# Editing an antibody Fv against Probable head completion protein 1

Target, Probable head completion protein 1: MIFSQVTLQVEKTVKKKNGAEDNVIKPITLPAVKQRISQSRLDEFSMIGLGKNVRYELNGIGEMEDLIFNYFLDEKGETFKRTTWERNPKNNKMILEGLVSNGI

Starting Fv, with heavy (HC) and light (LC) chains each numbered sequentially: VH: QITLKESGPTLVKPTQTLTLTCTVSGFSLTKYAVHWIRQPPGKALEWLGVIYGGGFKFYNAAFMSRLTITKDNSKNQVVLTMNNMDPVDTATYYCARNLNYFIPFAYWGQGTLVTVSS VL: DIQMTQSPSSLSASVGDRVTITCKASQDISSNLAWYQQKPGKAPKLLIYDANQRHTGVPDRFSGSGYGTDFTFTISSLQPEDIATYFCQQDYKLPWTFGQGTKLEIK

Here is the predicted structure of the unmutated complex.
Amino acid sequence: MIFSQVTLQVEKTVKKKNGAEDNVIKPITLPAVKQRISQSRLDEFSMIGLGKNVRYELNGIGEMEDLIFNYFLDEKGETFKRTTWERNPKNNKMILEGLVSNGI
Amino acid sequence: QITLKESGPTLVKPTQTLTLTCTVSGFSLTKYAVHWIRQPPGKALEWLGVIYGGGFKFYNAAFMSRLTITKDNSKNQVVLTMNNMDPVDTATYYCARNLNYFIPFAYWGQGTLVTVSS
Amino acid sequence: DIQMTQSPSSLSASVGDRVTITCKASQDISSNLAWYQQKPGKAPKLLIYDANQRHTGVPDRFSGSGYGTDFTFTISSLQPEDIATYFCQQDYKLPWTFGQGTKLEIK
């Protein structure tokens, strides 16, 4: 099995020297298996005019579910807006889906 | 206390298969990834691969054709198997764990030197 | 793969000196850079993560800076126990990669 990877743009709160809080992006890279999107899901996206979309499967570790991010990068560095981040109850792995983030 | 310890043969002949075991304590292999890294004498560290808590793996492409990482969660063991060993594979082999998703290798095993020679 | 290039490869300095080591990534790695200290016969010890954050228990004299491709590690006042080899590592994209190391010696 050849694994791909994704880089989640995780949103994280940090404290500044003055005690104030700031929000930063911490890139987190994880192995992932790229998957096919179901035909019914593709039809849904086509009906609302959305372009390129992707689906990945990642490890379903509990702490991973707590990660907060709106964007991720594929292995080529292309940015996708996250549309799905949820655990698959059948195999206990995380489902990651997104739409290309450029010009939409 | 979190610990990792590598064990296995210290001498391997060329073409043979190396099998190393990382025995962990103080954390669950179902929750944390374990990485294998090696260091040839006097040279840079080389990252070999990782097995995640849910069983996902990623191997460095340079070693992918002969590298396998497996684990037994109940025995607290992660196993590195590397086929077709060559003298250039002589190195100290480490297993290591991230502190968390944000902080890399905070926990290392002591390492084991594997010499590949006739 | 992302190449990590350290400079210098070796360095001699006196106790109390300010020591600076640089690490360059072959592509943008954001702030995903760590620094390790390694003494002979020992595993590496994590000093700095996220380019500029000290790991717990690491003395204040160790610091890091940088973003993107150019990173700097500094020891503000060298102590005798700081004799070691220092490595950078990117954790932005798999496979994770390390710099070749900088061997630090006391004059």
């Amino acid at each position: 099995m050849i694994f791909s990877q994704v880089t989640l743009q995780v949103e994280k709160t940090v404290k500044k020297k003055n005690g104030a809080e700031d929000n930063v992006i911490k890139p987190i890279t994880l192995p992932a298996v790229k998957q096919r999107i179901s035909q019914s899901r593709l039809d849904e996206f086509s009906m609302i005019g959305l372009g390129k979309n992707v689906r990945y499967e990642l490890n379903g570790i509990g702490e991973m579910e707590d990660l907060i991010f709106n964007y991720f990068l594929d292995e080529k560095g292309e940015t996708f807006k996250r549309t799905t981040w949820e655990r698959n109850p059948k195999n206990n792995k995380m489902i990651l889906e997104g739409l290309v983030s450029n010009g939409i | 206390q979190i610990t990792l310890k590598e064990s296995g043969p210290t001498l391997v002949k060329p073409t043979q298969t190396l099998t190393l075991t990382c025995t962990v304590s103080g954390f669950s292999l179902t929750k944390y990834a374990v990485h294998w890294i090696r260091q040839p004498p006097g040279k840079a560290l080389e990252w070999l691969g990782v097995i995640y808590g849910g069983g996902f793996k990623f191997y460095n492409a340079a070693f992918m054709s002969r590298l396998t990482i497996t684990k037994d969660n109940s025995k607290n063991q992660v196993v590195l198997t590397m086929n077709n060993m060559d003298p250039v594979d002589t190195a100290t082999y480490y297993c290591a764990r991230n502190l968390n998703y944000f902080i890399p290798f905070a926990y290392w095993g002591q390492g084991t030197l594997v010499t590949v020679s006739s | 793969d992302i190449q990590m290039t350290q400079s210098p490869s070796s360095l001699s300095a006196s106790v109390g000196d300010r020591v600076t080591i640089t690490c360059k990534a072959s592509q943008d790695i954001s702030s995903n850079l760590a620094w390790y200290q390694q003494k002979p016969g020992k595993a590496p010890k994590l000093l700095i993560y996220d380019a500029n954050q000290r790991h717990t228990g690491v003395p204040d004299r160790f610091s890091g800076s940088g973003y993107g491709t150019d990173f700097t590690f500094t020891i503000s006042s060298l102590q005798p126990e700081d004799i070691a080899t220092y490595f950078c590592q990117q954790d932005y994209k798999l496979p994770w990669t390390f710099g070749q190391g900088t061997k630090l010696e006391i004059k």

Nothing here was measured: all structures and effects on binding are computed predictions.

## 1. HC p.Phe56Thr

Q: HC Phe56, in CDR-H2, lies among target Phe3, Pro31, Ala32, Val33, Glu57, Leu58, Asn59 and Lys93, and its backbone hydrogen-bonds to Asn59. What happens when it becomes threonine?

A: Predicted binding is greatly reduced, and the starting design remains the parent. No reliable complex emerges for this variant. A short, polar side chain probably cannot fill the broad, partly hydrophobic site that the ring occupies.

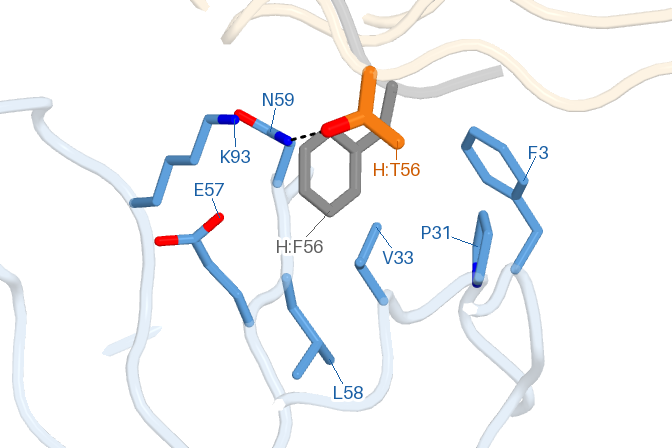
HC p.Phe56Thr near target Phe3, Pro31, Val33 and Leu58, with the old side chain gray, the new one orange and target residues blue. The close-ups each come from a single predicted structure, whose polar contacts are dashed; some don't hold up in repeat predictions, and the text doesn't count them.

## 2. LC p.Leu94Asn

Q: LC Leu94, in CDR-L3, touches target Gln5 and Thr29 and hydrogen-bonds to Gln5 through its backbone. How does asparagine fare here?

A: The edit is predicted to diminish binding sharply and is dropped. The Fv has no dependable placement on the target. Although both target neighbours are polar, leucine's nonpolar surface may be what holds against them.

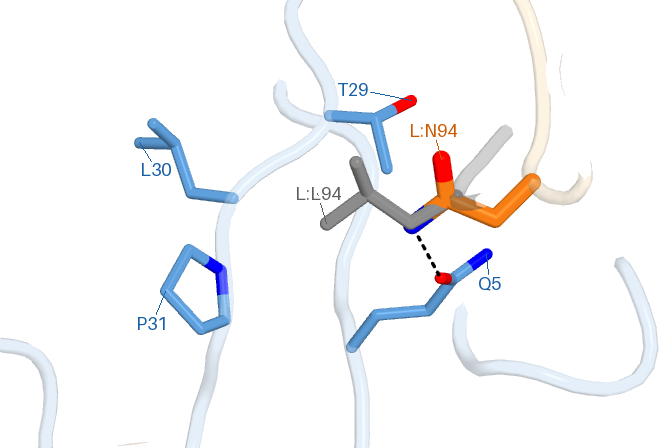
LC p.Leu94Asn beside target Gln5, Thr29, Leu30 and Pro31.

## 3. LC p.Tyr92Leu

Q: LC Tyr92, also in CDR-L3, rests against target Pro27, with a hydrogen bond from its backbone to Thr29. What does leucine do in its place?

A: Predicted binding is much reduced, so the parent stays. The variant's contacts are too uncertain to read. Aromatic rings often stack well on proline, and leucine may be a poor substitute for that flat face.

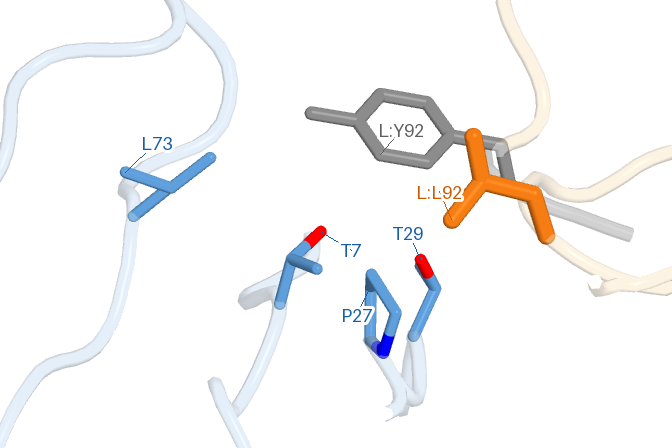
LC p.Tyr92Leu with target Thr7, Pro27, Thr29 and Leu73.

## 4. LC p.Asn32Ser

Q: LC Asn32, in CDR-L1, touches target Pro27 and hydrogen-bonds to its backbone and to target Lys26. What follows from an edit to the smaller serine?

A: A large reduction in predicted binding follows, and the edit is set aside. No bound arrangement is modelled with confidence. Serine can form hydrogen bonds, but is probably too short to bridge the same partners.

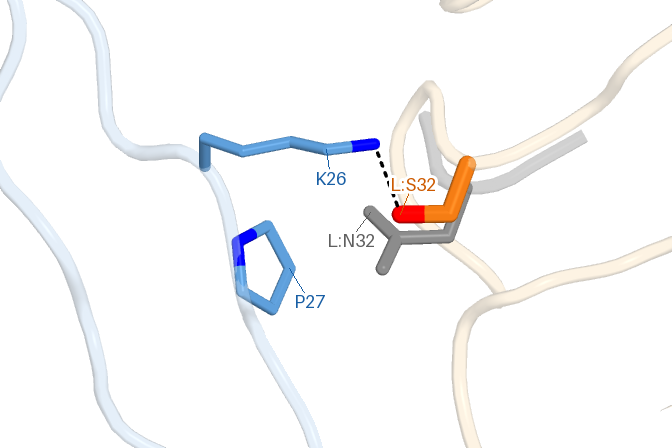
LC p.Asn32Ser next to target Lys26 and Pro27.

## 5. LC p.Asn32Gln

Q: Glutamine carries the same amide that LC Asn32 offers to target Lys26 and Pro27, on a side chain one carbon longer. How does it compare?

A: It is predicted to diminish binding severely, and asparagine stays. Again the complex is uncertain. With both a shorter and a longer polar residue disfavored, the site seems to depend on asparagine's particular reach.

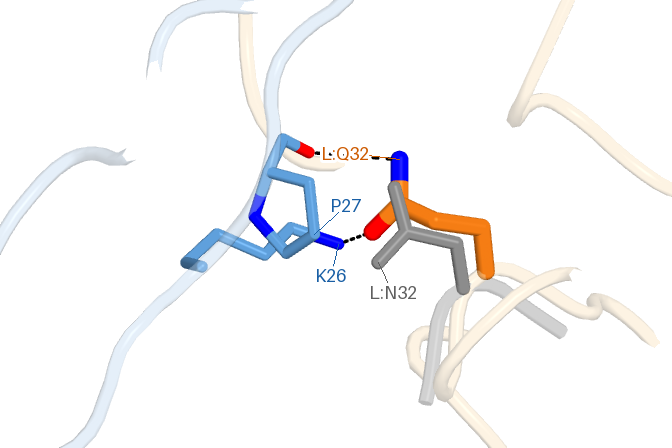
LC p.Asn32Gln next to target Lys26 and Pro27.

## 6. LC p.Tyr92Thr

Q: LC Tyr92 meets target Pro27 and makes a backbone hydrogen bond to Thr29. What if it becomes threonine, another residue with a hydroxyl?

A: Predicted binding falls far below that of the parent, which is retained. There is no trustworthy pose to inspect. A hydroxyl on a small, branched side chain apparently cannot replace the surface of the ring.

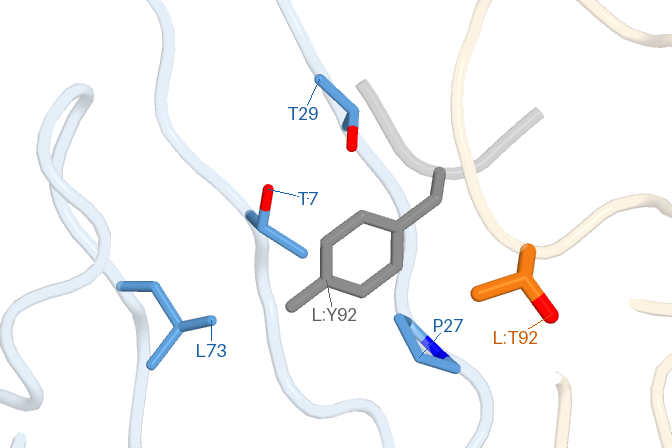
LC p.Tyr92Thr with target Thr7, Pro27, Thr29 and Leu73.

## 7. LC p.Tyr92Pro

Q: Proline brings a different kind of ring to LC position 92, where tyrosine contacts target Pro27 and Thr29. What is its effect?

A: Predicted binding is heavily reduced, and the edit is discarded. The variant finds no convincing position on the target. Proline is not aromatic, lacks a backbone NH and restricts the loop, so it could disturb both the packing and the hydrogen bond.

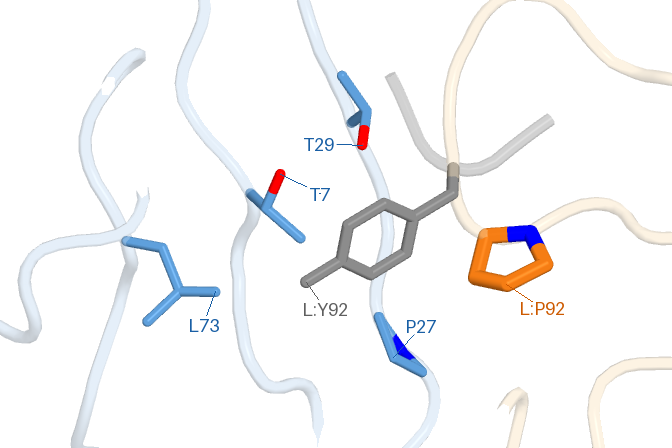
LC p.Tyr92Pro with target Thr7, Pro27, Thr29 and Leu73.

## 8. HC p.Phe56Arg

Q: The target residues around HC Phe56 include hydrophobic Phe3, Val33 and Leu58, acidic Glu57 and basic Lys93. How does arginine do in this mixed setting?

A: Arginine is predicted to diminish binding greatly, so phenylalanine stays. No new contacts can be assigned reliably. Any attraction to target Glu57 is probably outweighed by placing a positive charge among nonpolar groups and near Lys93.

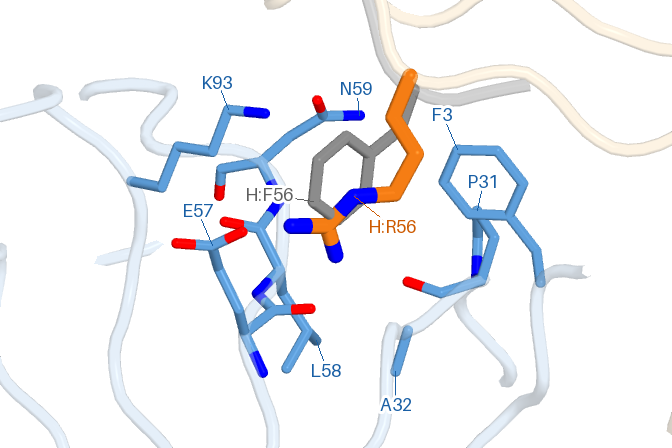
HC p.Phe56Arg, laid onto the parent's pose, among target Phe3, Pro31, Glu57, Leu58 and Lys93.

## 9. LC p.Leu94Ser

Q: LC Leu94 lies against target Gln5 and Thr29. What happens with serine at this position?

A: Predicted binding is strongly reduced, and the parent stands. How the variant would dock is unclear. Serine, like asparagine, could in principle keep the backbone hydrogen bond, which points to lost side-chain packing as the likely cost.

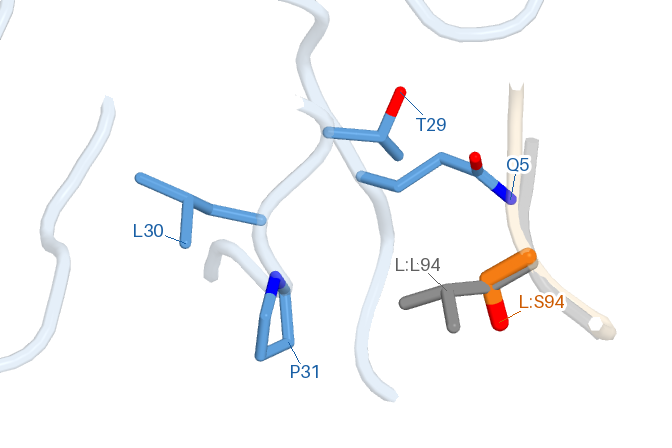
LC p.Leu94Ser, laid onto the parent's pose, beside target Gln5, Thr29, Leu30 and Pro31.

## 10. LC p.Ser30Thr

Q: LC Ser30, in CDR-L1, touches target Pro27. Threonine keeps the hydroxyl and adds a methyl group; what does that do?

A: It is predicted to diminish binding by a wide margin and is not kept. The modelled complex becomes unreliable, leaving no contacts to explain so large an effect. Crowding near target Pro27 is one possibility.

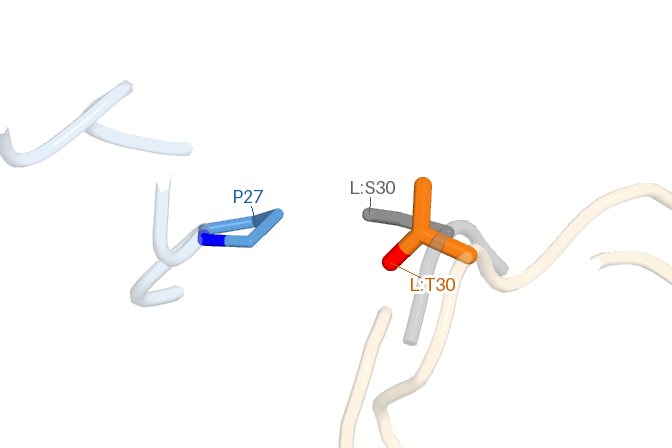
LC p.Ser30Thr beside target Pro27.

## 11. LC p.Leu94Phe

Q: LC Leu94 contacts target Gln5 and Thr29, with its backbone bonded to Gln5. What comes of an edit to phenylalanine?

A: Predicted binding is greatly improved, and this variant becomes the parent. LC Phe94 keeps leucine's contacts and extends to target Leu30 and Pro31, while HC Phe58 gains a contact with target Gln5. The larger, flat side chain probably covers a nonpolar stretch of the target strand that leucine cannot span.

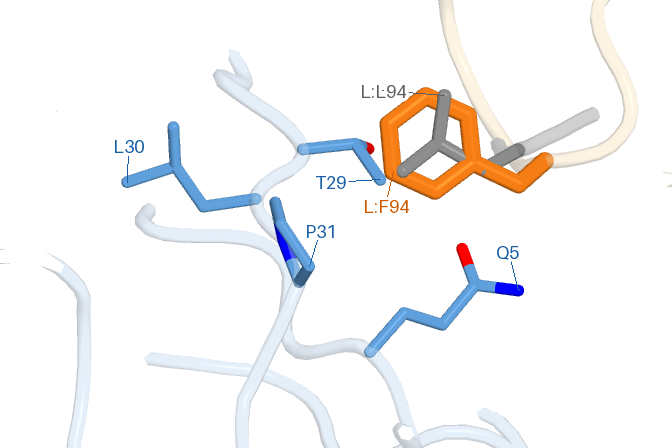
LC p.Leu94Phe beside target Gln5, Thr29, Leu30 and Pro31.

## 12. LC p.Tyr92Leu

Q: With LC Phe94 in place, LC Tyr92 still rests on target Pro27 and bonds to Thr29. How does leucine fare in this background?

A: Predicted binding is reduced, though less steeply than before, and tyrosine stays. Leucine keeps both the Pro27 contact and the backbone hydrogen bond, so the contacts alone do not explain the loss. The ring may simply fit proline better, with LC Phe94 now helping the complex withstand its removal.

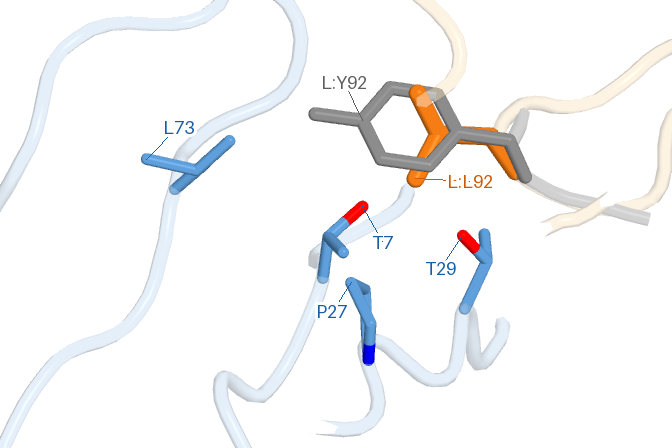
LC p.Tyr92Leu with target Thr7, Pro27, Thr29 and Leu73.

## 13. HC p.Phe56Tyr

Q: In the current parent, HC Phe56 touches target Phe3, Pro31, Ala32, Glu57, Leu58, Asn59 and Lys93. What does adding a hydroxyl to the ring do?

A: Predicted binding is essentially unchanged, and the parent is kept. Tyrosine occupies the same site, trades target Ala32 for Val33 and hydrogen-bonds to Glu57. The ring seems to be what matters, and the new bond may only repay the cost of stripping water from the hydroxyl.

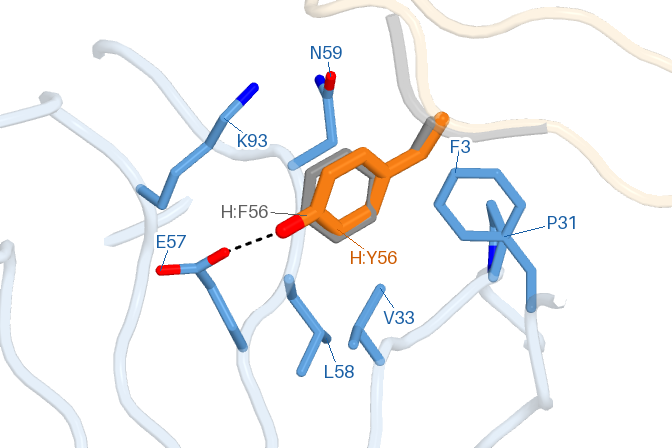
HC p.Phe56Tyr among target Phe3, Pro31, Val33, Glu57 and Leu58.

## 14. HC p.Gly54His

Q: HC Gly54, in CDR-H2, hydrogen-bonds through its backbone to target Asn59. What happens when it becomes histidine?

A: The edit is predicted to diminish binding sharply and is rejected. Histidine touches Asn59, but the hydrogen bond disappears. Although HC Phe58 gains target Pro31, HC Tyr52 loses target Leu30, and HC Phe56 loses target Ala32 and Glu57. Glycine's small size or backbone freedom probably lets this loop seat its aromatic residues.

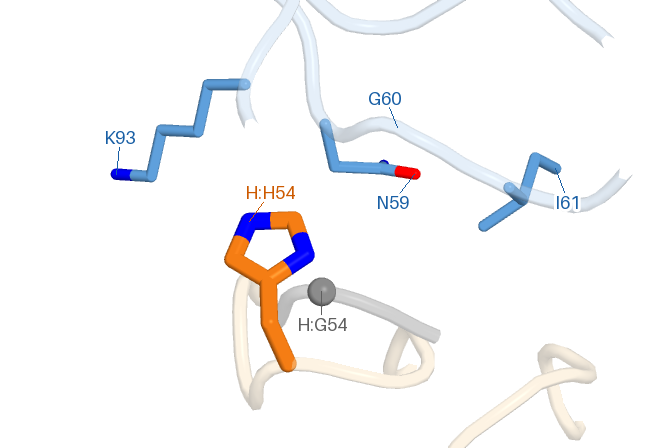
HC p.Gly54His near target Asn59, Gly60, Ile61 and Lys93.

## 15. LC p.Phe94Tyr

Q: LC Phe94 covers target Gln5, Thr29, Leu30 and Pro31. How does tyrosine compare?

A: Predicted binding is reduced, so phenylalanine is carried on. The backbone bond to Gln5 survives, but the ring no longer touches Leu30, and HC Tyr52 parts from target Asn59. The hydroxyl may shift the ring away from the nonpolar patch, in keeping with the other polar residues tried here.

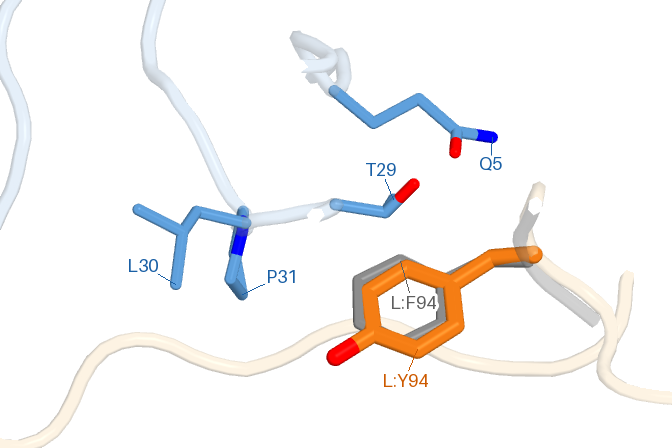
LC p.Phe94Tyr beside target Gln5, Thr29, Leu30 and Pro31.

## 16. HC p.Tyr101Leu

Q: HC Tyr101, in CDR-H3, lies against target Leu30 and hydrogen-bonds to the backbone of target Ile61. What is the effect of leucine?

A: Leucine is predicted to boost binding and joins LC Phe94 in a new parent. It gives up tyrosine's contacts and instead meets target Met64, in a helix, and Leu67, in a loop. A compact aliphatic side chain probably fits these hydrophobic partners well enough to outweigh the lost hydrogen bond.

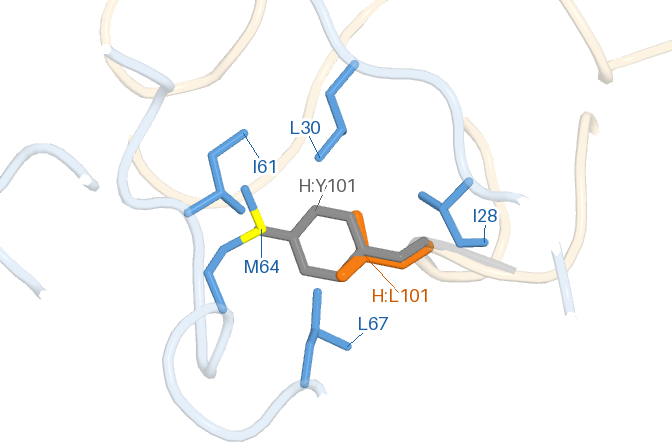
HC p.Tyr101Leu among target Ile28, Leu30, Ile61, Met64 and Leu67.

## 17. HC p.Gly53Phe

Q: HC Gly53, in CDR-H2, only grazes target Asn59 and Ile61. What does phenylalanine do there?

A: Predicted binding is about unchanged, and the edit is not adopted. The ring contacts target Asn59, Ile61 and Met64, and the backbones of HC Gly55 and Phe56 gain hydrogen bonds to Asn59. However, HC Leu101 loses target Met64 and Leu67. The two side chains appear to compete for one patch, so that gains and losses cancel.

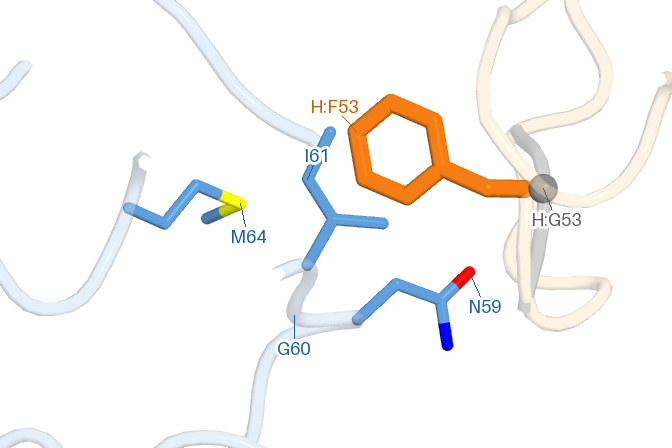
HC p.Gly53Phe near target Asn59, Gly60, Ile61 and Met64.

## What the predictions favor

The best design carries LC p.Leu94Phe/HC p.Tyr101Leu, and its predicted binding is greatly improved over the start, with a confidently modelled interface.

Its sequence is: VH: QITLKESGPTLVKPTQTLTLTCTVSGFSLTKYAVHWIRQPPGKALEWLGVIYGGGFKFYNAAFMSRLTITKDNSKNQVVLTMNNMDPVDTATYYCARNLNLFIPFAYWGQGTLVTVSS VL: DIQMTQSPSSLSASVGDRVTITCKASQDISSNLAWYQQKPGKAPKLLIYDANQRHTGVPDRFSGSGYGTDFTFTISSLQPEDIATYFCQQDYKFPWTFGQGTKLEIK

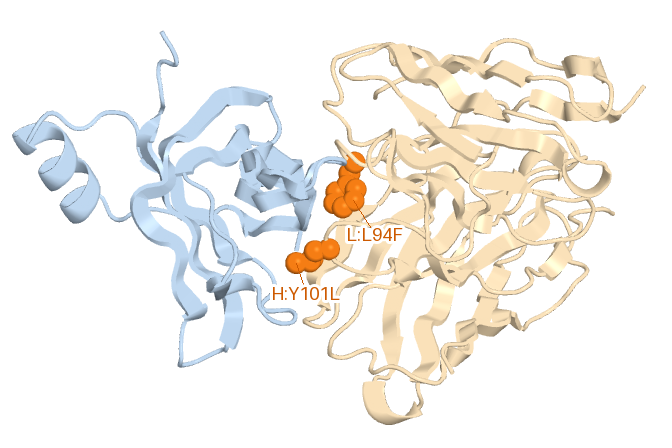
The whole final complex, with the target pale blue, the binder pale orange and side chains that differ from the start as orange spheres.

The predictions favor nonpolar side chains shaped to each patch. HC position 56 calls for an aromatic ring, phenylalanine or tyrosine, in the site around target Phe3, Pro31 and Leu58. LC position 94 does best with phenylalanine, which reaches target Leu30 and Pro31. At HC position 101, leucine against target Met64 and Leu67 is preferred to tyrosine.

Around target Lys26 and Pro27, the predictions favor keeping a small serine at LC 30, asparagine's short amide at LC 32 and tyrosine's ring at LC 92. The salt bridge from LC Asp50 to target Lys26 and the packing of HC Tyr52, Phe58 and Phe102 also belong to the modelled interface, though no variant tests them.

The edits to avoid are small or charged residues at HC 56, polar groups at LC 94, a changed length at LC 32, branching at LC 30, loss of the aromatic ring at LC 92 and bulk at HC Gly54. As HC position 53 suggests, new contacts may bring no predicted gain when they displace existing ones.